# Fitting a helical minibinder to a LytTR-type protein

How can a bundle of helices cover a hydrophobic surface that is studded with positive charges? That is the problem posed by this site on an HTH LytTR-type domain-containing protein from a Flavobacteriales bacterium. Its strands and N-terminal loop offer methionine, leucine, valine and proline side chains to bury, while the arginines among them need water or a polar partner.

Target sequence: MMVLRAPLVLRTAHGPQLFDARTLLRFDAEDKYARATTTDGRRIVVLHPLSDLEERLCCGERIGDLLFARTHRSCIVALHHVSGMDKLRNLVFDEHPAAPLSKRAWQELADLLGSLRHRRP

Starting binder, 72 residues: MSIEEYVVKAFLKNDLKSLKRGLRIMVKRGKISKRQKEDLENLGEKHPEVVMEYFELGGSLSSLIKILDRMN

Here is the predicted structure of the unmutated complex.
């Protein structure tokens, strides 16, 4: 009986917290730290800069069902939750605000983004 | 040393035998349920380095139990 599928420890103002990485949608830069957004819409400040999270999440590398990527200087996105891309190259989720994708990230992630499926019915 | 401290030490040492013993005692004393014991054992078996980090960063056993309960 499995309790956690992809456990991840992150520091918060209330001490260390344990997350299931499969439920993390994105991280956005907030001052010197980052704000995590979960798939159910919770927003939690984590005491990690995006550069630290990049390493912890193995950004740019598919690991099982997970694929996190640094899509913008201010954002890391769980590409496995992305349903598409809009006209301005923002990454679209089904029920969440779109995430930014920089021109540099688009060029560096072309193979990964080309393998993304558009929204499933 | 308290039974809670014994269990945390077992997690920190990745000592599965001591972990199972400590958790069994906690169930007998009514401090955790059989399901909570199973969840903690599974975490220690499948992800020992993650749970070690949690305690090394100052996490508590009571908070960990609450975290795992919420994920169900």

All structures and binding outcomes here are computed predictions, and no experiment supports them.

At the start, binder His47 and Val50 rest on target Pro7. Binder Glu53 lies against target Val9 and forms a salt bridge with target Arg56. Binder Tyr54 and Leu57 share target Pro16, with Leu57 also reaching target Arg11. In the binder's helix 5, Ile67 meets target Gln17 and Leu18, Met71 covers target Leu4 and Phe19, and Arg70 sits near target Arg42.

Each round applies a set of changes to the reference, the best design so far, which is initially the starting binder.

## The rim and the strand face

Round 1 makes D39E/R70E, and computationally the variant binds comparably to the reference. In binder helix 3, Asp39 has no lasting target contact, whereas the longer Glu39 grazes target Met1 and Met2. Glu70 removes the positive charge beside target Arg42 but finds no steady partner. Reversing a charge does not by itself create a salt bridge, and neither change is kept.

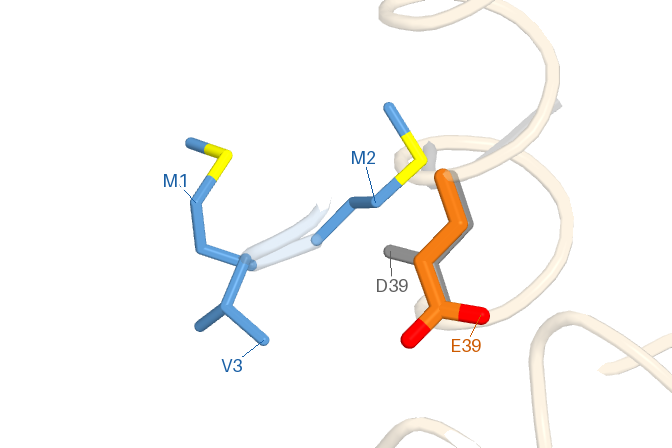
D39E near target Met1, Met2 and Val3, with the old side chain gray, the new one orange and target residues blue. Throughout, dashed lines are the polar contacts of just the one model drawn; a bond that most other predictions lack is treated as absent in the text.

Round 2 tries L43G/Y54F/L57K, and predicted binding is far poorer. In the reference, binder Leu43 brushes target Leu4 and Leu18, while Tyr54 and Leu57 cover target Pro16. The variant cannot be placed reliably on the target, so its contacts are unknown. Glycine may loosen helix 3, and Lys57 would bring a positive charge toward target Arg11.

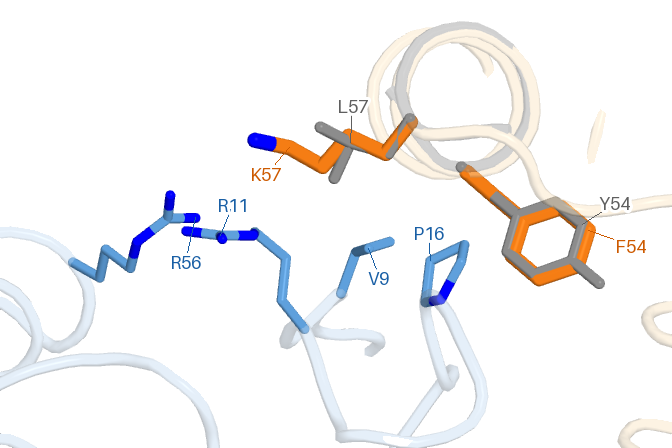
L57K and Y54F laid onto the reference pose, with target Val9, Arg11, Pro16 and Arg56.

Carrying G59P/R70I in round 3, the binder is expected to attach far less firmly. Binder Gly59 lies in a loop that skims target Pro16, and proline could forbid a backbone shape that glycine allows. Ile70 removes the like charge near target Arg42, but no dependable complex emerges to show what either change does.

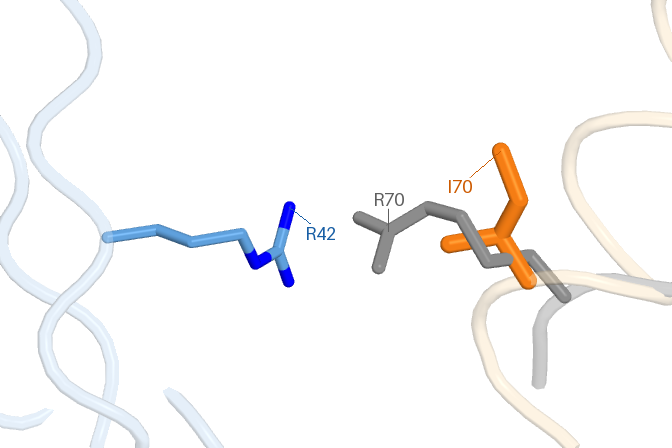
R70I beside target Arg42.

Round 4 introduces N42Q/N72D, with computed binding about level with the reference. Binder Asn42 only brushes target Met2 and Val3, while Gln42 lies against target Met1 and Met2 and hydrogen bonds to the Met2 backbone. At the binder's C-terminus, Asp72 gains a faint touch on target Val3. The new hydrogen bond may merely replace one to water, and the reference stands.

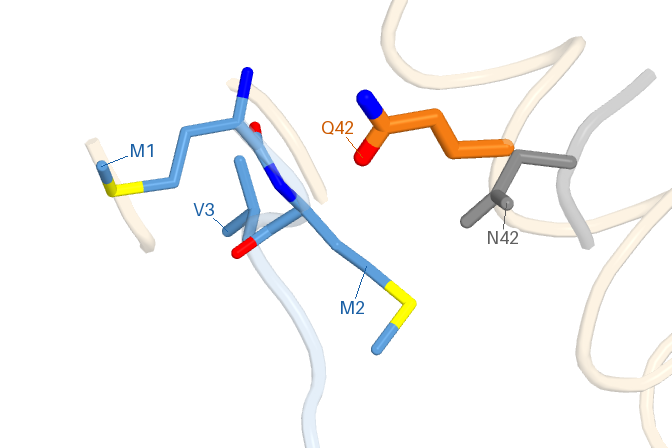
N42Q with target Met1, Met2 and Val3.

If D39E/L57F/L64W is made, as in round 5, binding is predicted to be much poorer. Binder Leu57 normally fits against target Arg11 and Pro16, and Leu64 just reaches target Leu18. The variant's placement is uncertain. Since D39E is tolerated in round 1, crowding by one or both aromatic rings is the likelier cause.

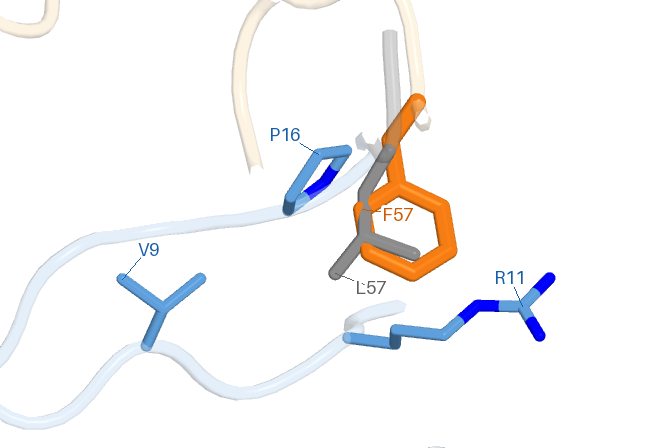
L57F with target Val9, Arg11 and Pro16.

## Binder helix 4 and its neighbours

With L43I/V50Y/E53Y in round 6, the modelled binder holds far less firmly and has no well-defined position. Tyr50 puts a large ring where valine meets target Pro7, and Tyr53 gives up the charge that pairs with target Arg56. Either could be costly, as could the branched Ile43 in helix 3.

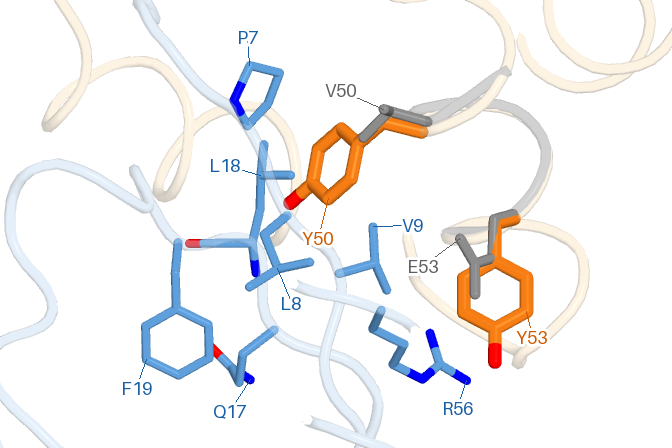
V50Y and E53Y laid onto the reference pose, with target residues including Pro7, Val9, Leu18 and Arg56.

Round 7 combines D39E/Y54L/R70F, and computed binding compares very unfavorably with the reference. Binder Tyr54 ordinarily rests on target Pro16, and aromatic faces pair well with proline rings. Leucine may be a poor substitute, although without a trustworthy complex Phe70 remains a suspect too.

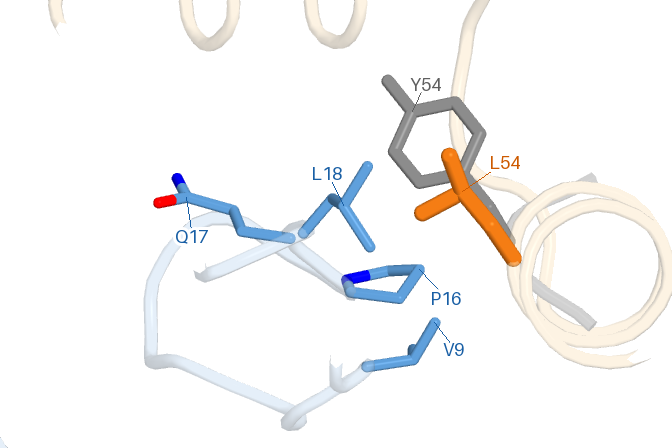
Y54L with target Val9, Pro16, Gln17 and Leu18.

Round 8 makes N42W/E53R, for which far poorer binding is predicted. Trp42 adds bulk where binder Asn42 grazes target Met2 and Val3. Arg53 replaces the acidic partner of target Arg56 with another positive charge. Repulsion is a plausible explanation, though the new contacts cannot be resolved.

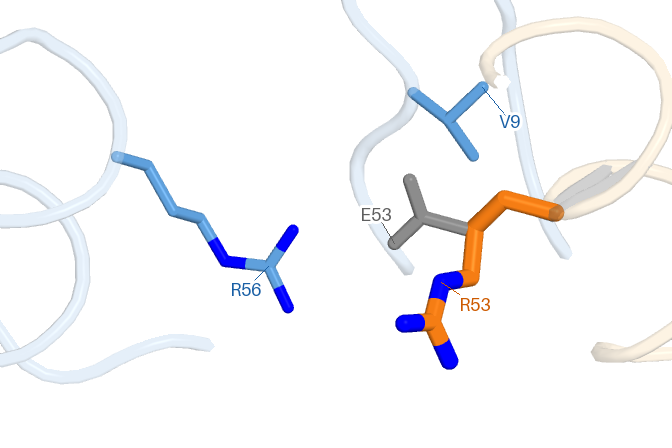
E53R laid onto the reference pose, with target Val9 and Arg56.

## Around target Leu4 and Leu18

Carrying L43Y/L64V in round 9, the binder is expected to attach less firmly. Both original leucines touch target Leu18 only lightly, and the variant has no reliable placement. Such light contacts explain little, so perhaps these leucines matter for how the binder's own helices fit together.

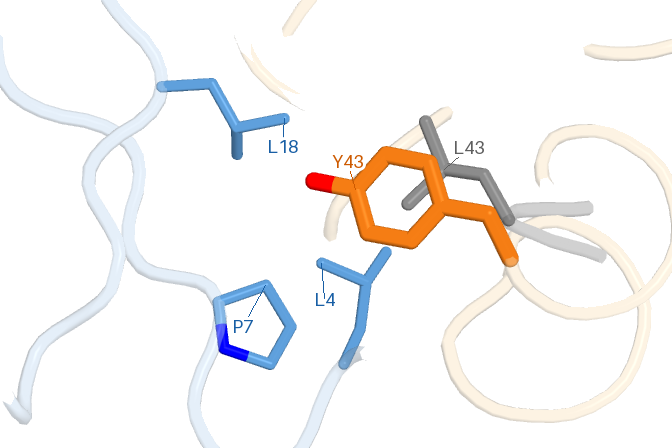
L43Y with target Leu4, Pro7 and Leu18.

Round 10 tests I67L/R70I, which computationally binds less favorably than the reference. Binder Ile67 lies against target Gln17 and Leu18, and leucine offers the same volume with different branching. That shape may fit less well, but the variant's contacts are uncertain, and R70I also appears in the round 3 loss.

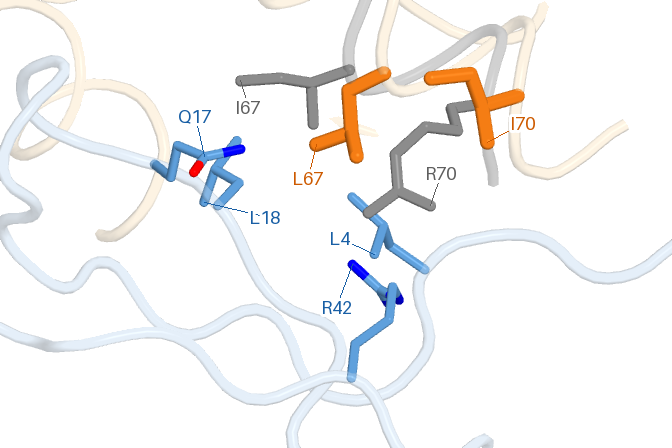
I67L and R70I with target Leu4, Gln17, Leu18 and Arg42.

Round 11 makes N42F/H47F, and binding is predicted to be better. In the binder loop before helix 4, His47 rests only on target Pro7, whereas Phe47 spreads across target Leu4, Arg5 and Pro7. Position 42 trades a light touch on target Met2 and Val3 for one on target Leu4. The wider nonpolar coverage suggests that Phe47 contributes, though neither change is tested alone. Both carry forward into the new reference.

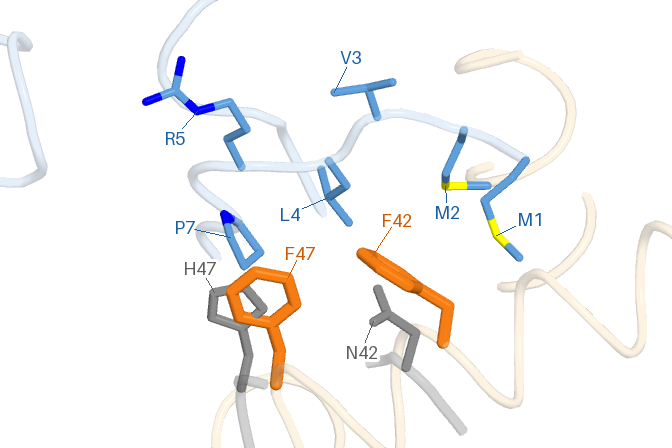
H47F and N42F with target Met1 through Arg5 and Pro7.

With L57I/M71F in round 12, the binder is modelled to attach less firmly. In the current reference, binder Leu57 rests on target Pro16 alone, and Ile57 adds target Val9 and Arg11. Phe71 covers target Leu4 and Phe19, as Met71 does. However, binder Glu53 loses its packing against target Val9, so one residue's new contacts may come at a neighbour's expense.

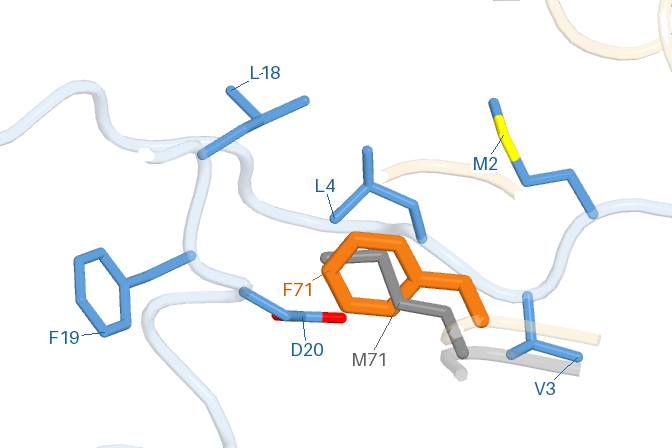
M71F with target residues including Leu4, Leu18 and Phe19.

## The target's arginines, prolines and N-terminal loop

Round 13 introduces L57K/R70K, and computed binding falls far below the reference, with no dependable complex. Lys70 preserves the positive charge near target Arg42, while Lys57 replaces the nonpolar partner of target Pro16. As in round 2, the cost may lie in burying a charge close to target Arg11.

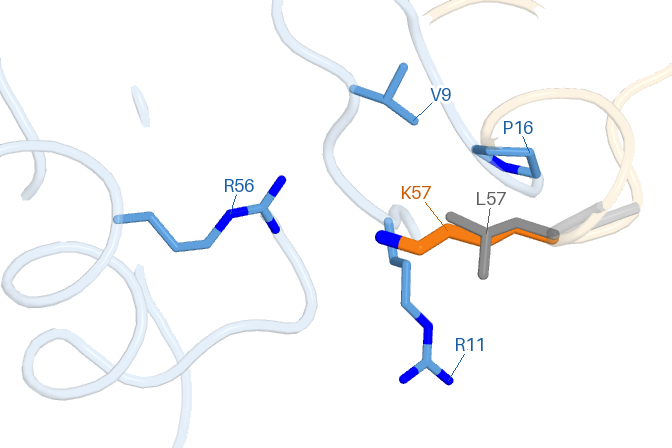
L57K laid onto the reference pose, with target Val9, Arg11, Pro16 and Arg56.

If R35F/D39F/L57M is made, as in round 14, expected binding is much poorer. In this reference, binder Arg35 grazes target Met1, Asp39 lies against target Met2, and Leu57 covers target Pro16. The variant cannot be positioned with confidence. Two new rings may disturb helix 3, or flexible methionine may fit less snugly than leucine.

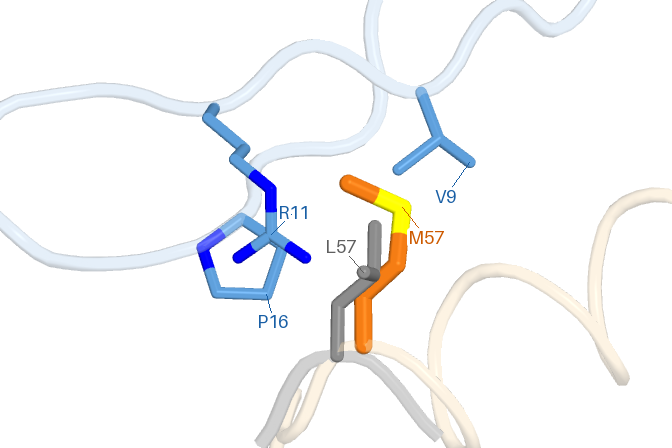
L57M with target Val9, Arg11 and Pro16.

Carrying E53R/R70F in round 15, the binder is predicted to hold far less firmly, again without a settled position. Phe70 removes a like charge near target Arg42, but Arg53 would create one near target Arg56 while abolishing the salt bridge. This echoes round 8 and hints that binder Glu53 matters, although R70F also features in an earlier loss.

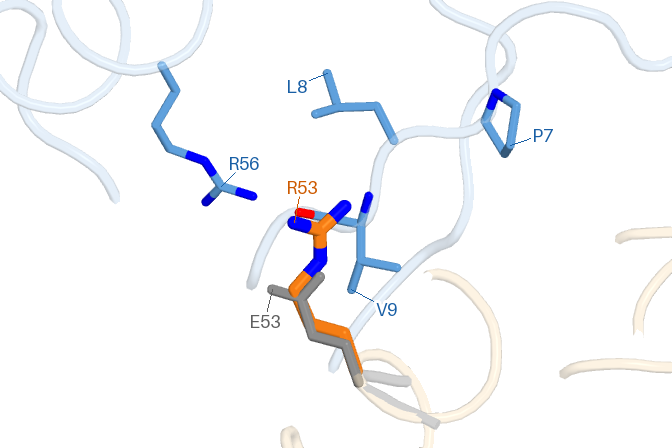
E53R laid onto the reference pose, with target Pro7, Leu8, Val9 and Arg56.

Round 16 makes D39N/E41I/V50A, and computationally the variant binds far more favorably than the reference. Binder Asn39 lies against target Met2 as aspartate does, Ala50 keeps valine's contact with target Pro7, and position 41 has no steady target contact either way. These unchanged partners do not explain the gain. Alanine favors helices and might let helix 4 settle closer, while neutral asparagine may be easier to bury against methionine. All three changes enter the reference.

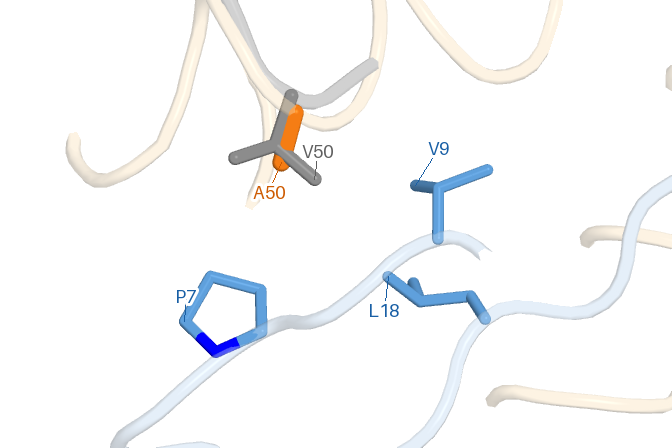
V50A with target Pro7, Val9 and Leu18.

Round 17 tries F42D/F47E/R70K, and predicted binding is far poorer. Binder Phe42 now lies against target Met2, which Asp42 only grazes. Glu47 retains target Pro7 but loses target Leu4 and Arg5, and Lys70 has no lasting contact. The shrinking nonpolar coverage is a likely cause, consistent with round 11.

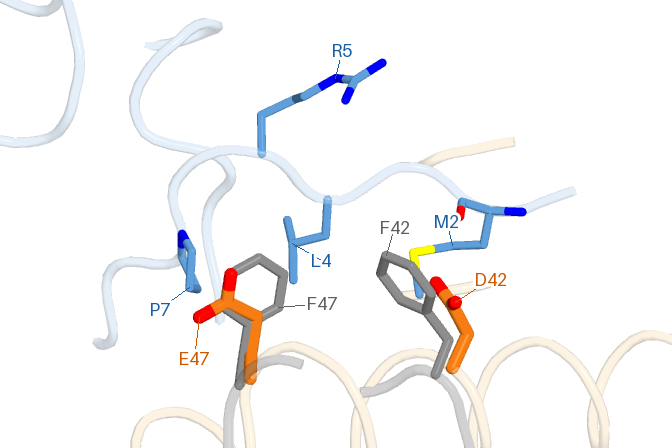
F47E and F42D with target Met2, Leu4, Arg5 and Pro7.

With E53Q/Y54L in round 18, the binder is expected to attach much less firmly. Glutamine keeps roughly the shape of binder Glu53 but cannot form its salt bridge with target Arg56, and Leu54 takes the aromatic ring away from target Pro16. No reliable complex results, and either loss could be responsible.

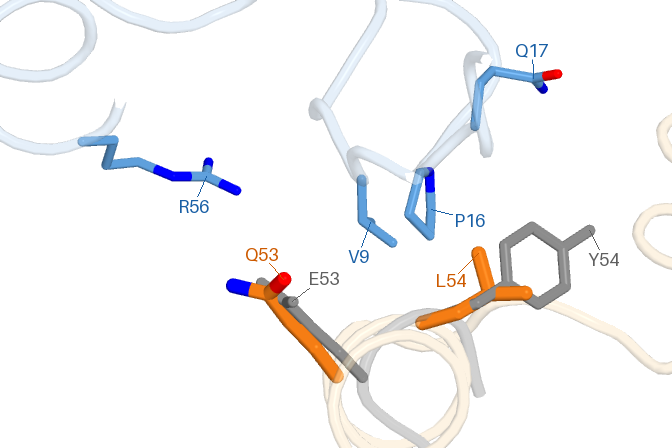
Y54L and E53Q with target Val9, Pro16, Gln17 and Arg56.

## The whole interface

The best design is the round 16 variant, which carries D39N/E41I/N42F/H47F/V50A relative to the start. Its interface is modelled with confidence, and its predicted binding is far better than the starting binder's.

Final sequence: MSIEEYVVKAFLKNDLKSLKRGLRIMVKRGKISKRQKENLIFLGEKFPEAVMEYFELGGSLSSLIKILDRMN

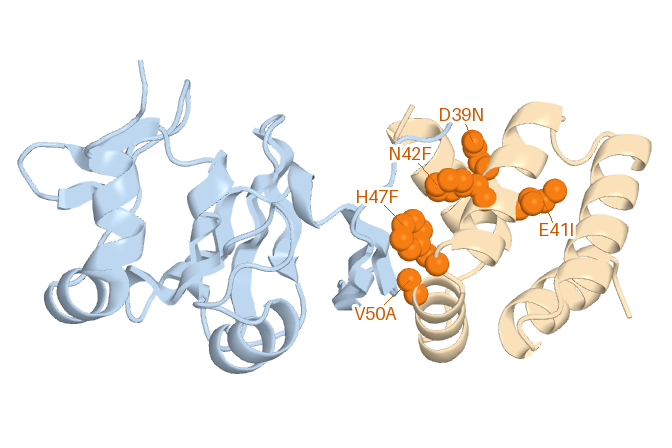
The whole final complex, with the target pale blue, the binder pale orange and side chains that differ from the start as orange spheres.

The predictions favor uncharged, largely nonpolar cover for the target's N-terminal stretch. Binder Phe47 spans target Leu4, Arg5 and Pro7, the small Ala50 also meets that proline, and binder Asn39, Phe42 and Leu68 gather around target Met2. Hydrophobic binder residues Leu43, Ile67 and Met71 cover target Leu18, with Met71 also reaching target Leu4 and Phe19.

Along binder helix 4, they favor glutamate at 53 for target Val9 and Arg56, with tyrosine at 54 and leucine at 57 for target Pro16. Every variant that alters one of these three fares worse, even when the substitution is conservative. Binder Arg70 remains near target Arg42, yet no variant replacing it improves predicted binding.

Because the changes always come in groups, each preference is an inference. With that caution, the predictions argue against acidic side chains at binder positions 42 and 47, a bulky ring at 50, positive charge at 53 or 57, and reshaping Leu43 or Leu64. They favor keeping the salt bridge and the packing on the strands while extending nonpolar contact over the target's N-terminal loop.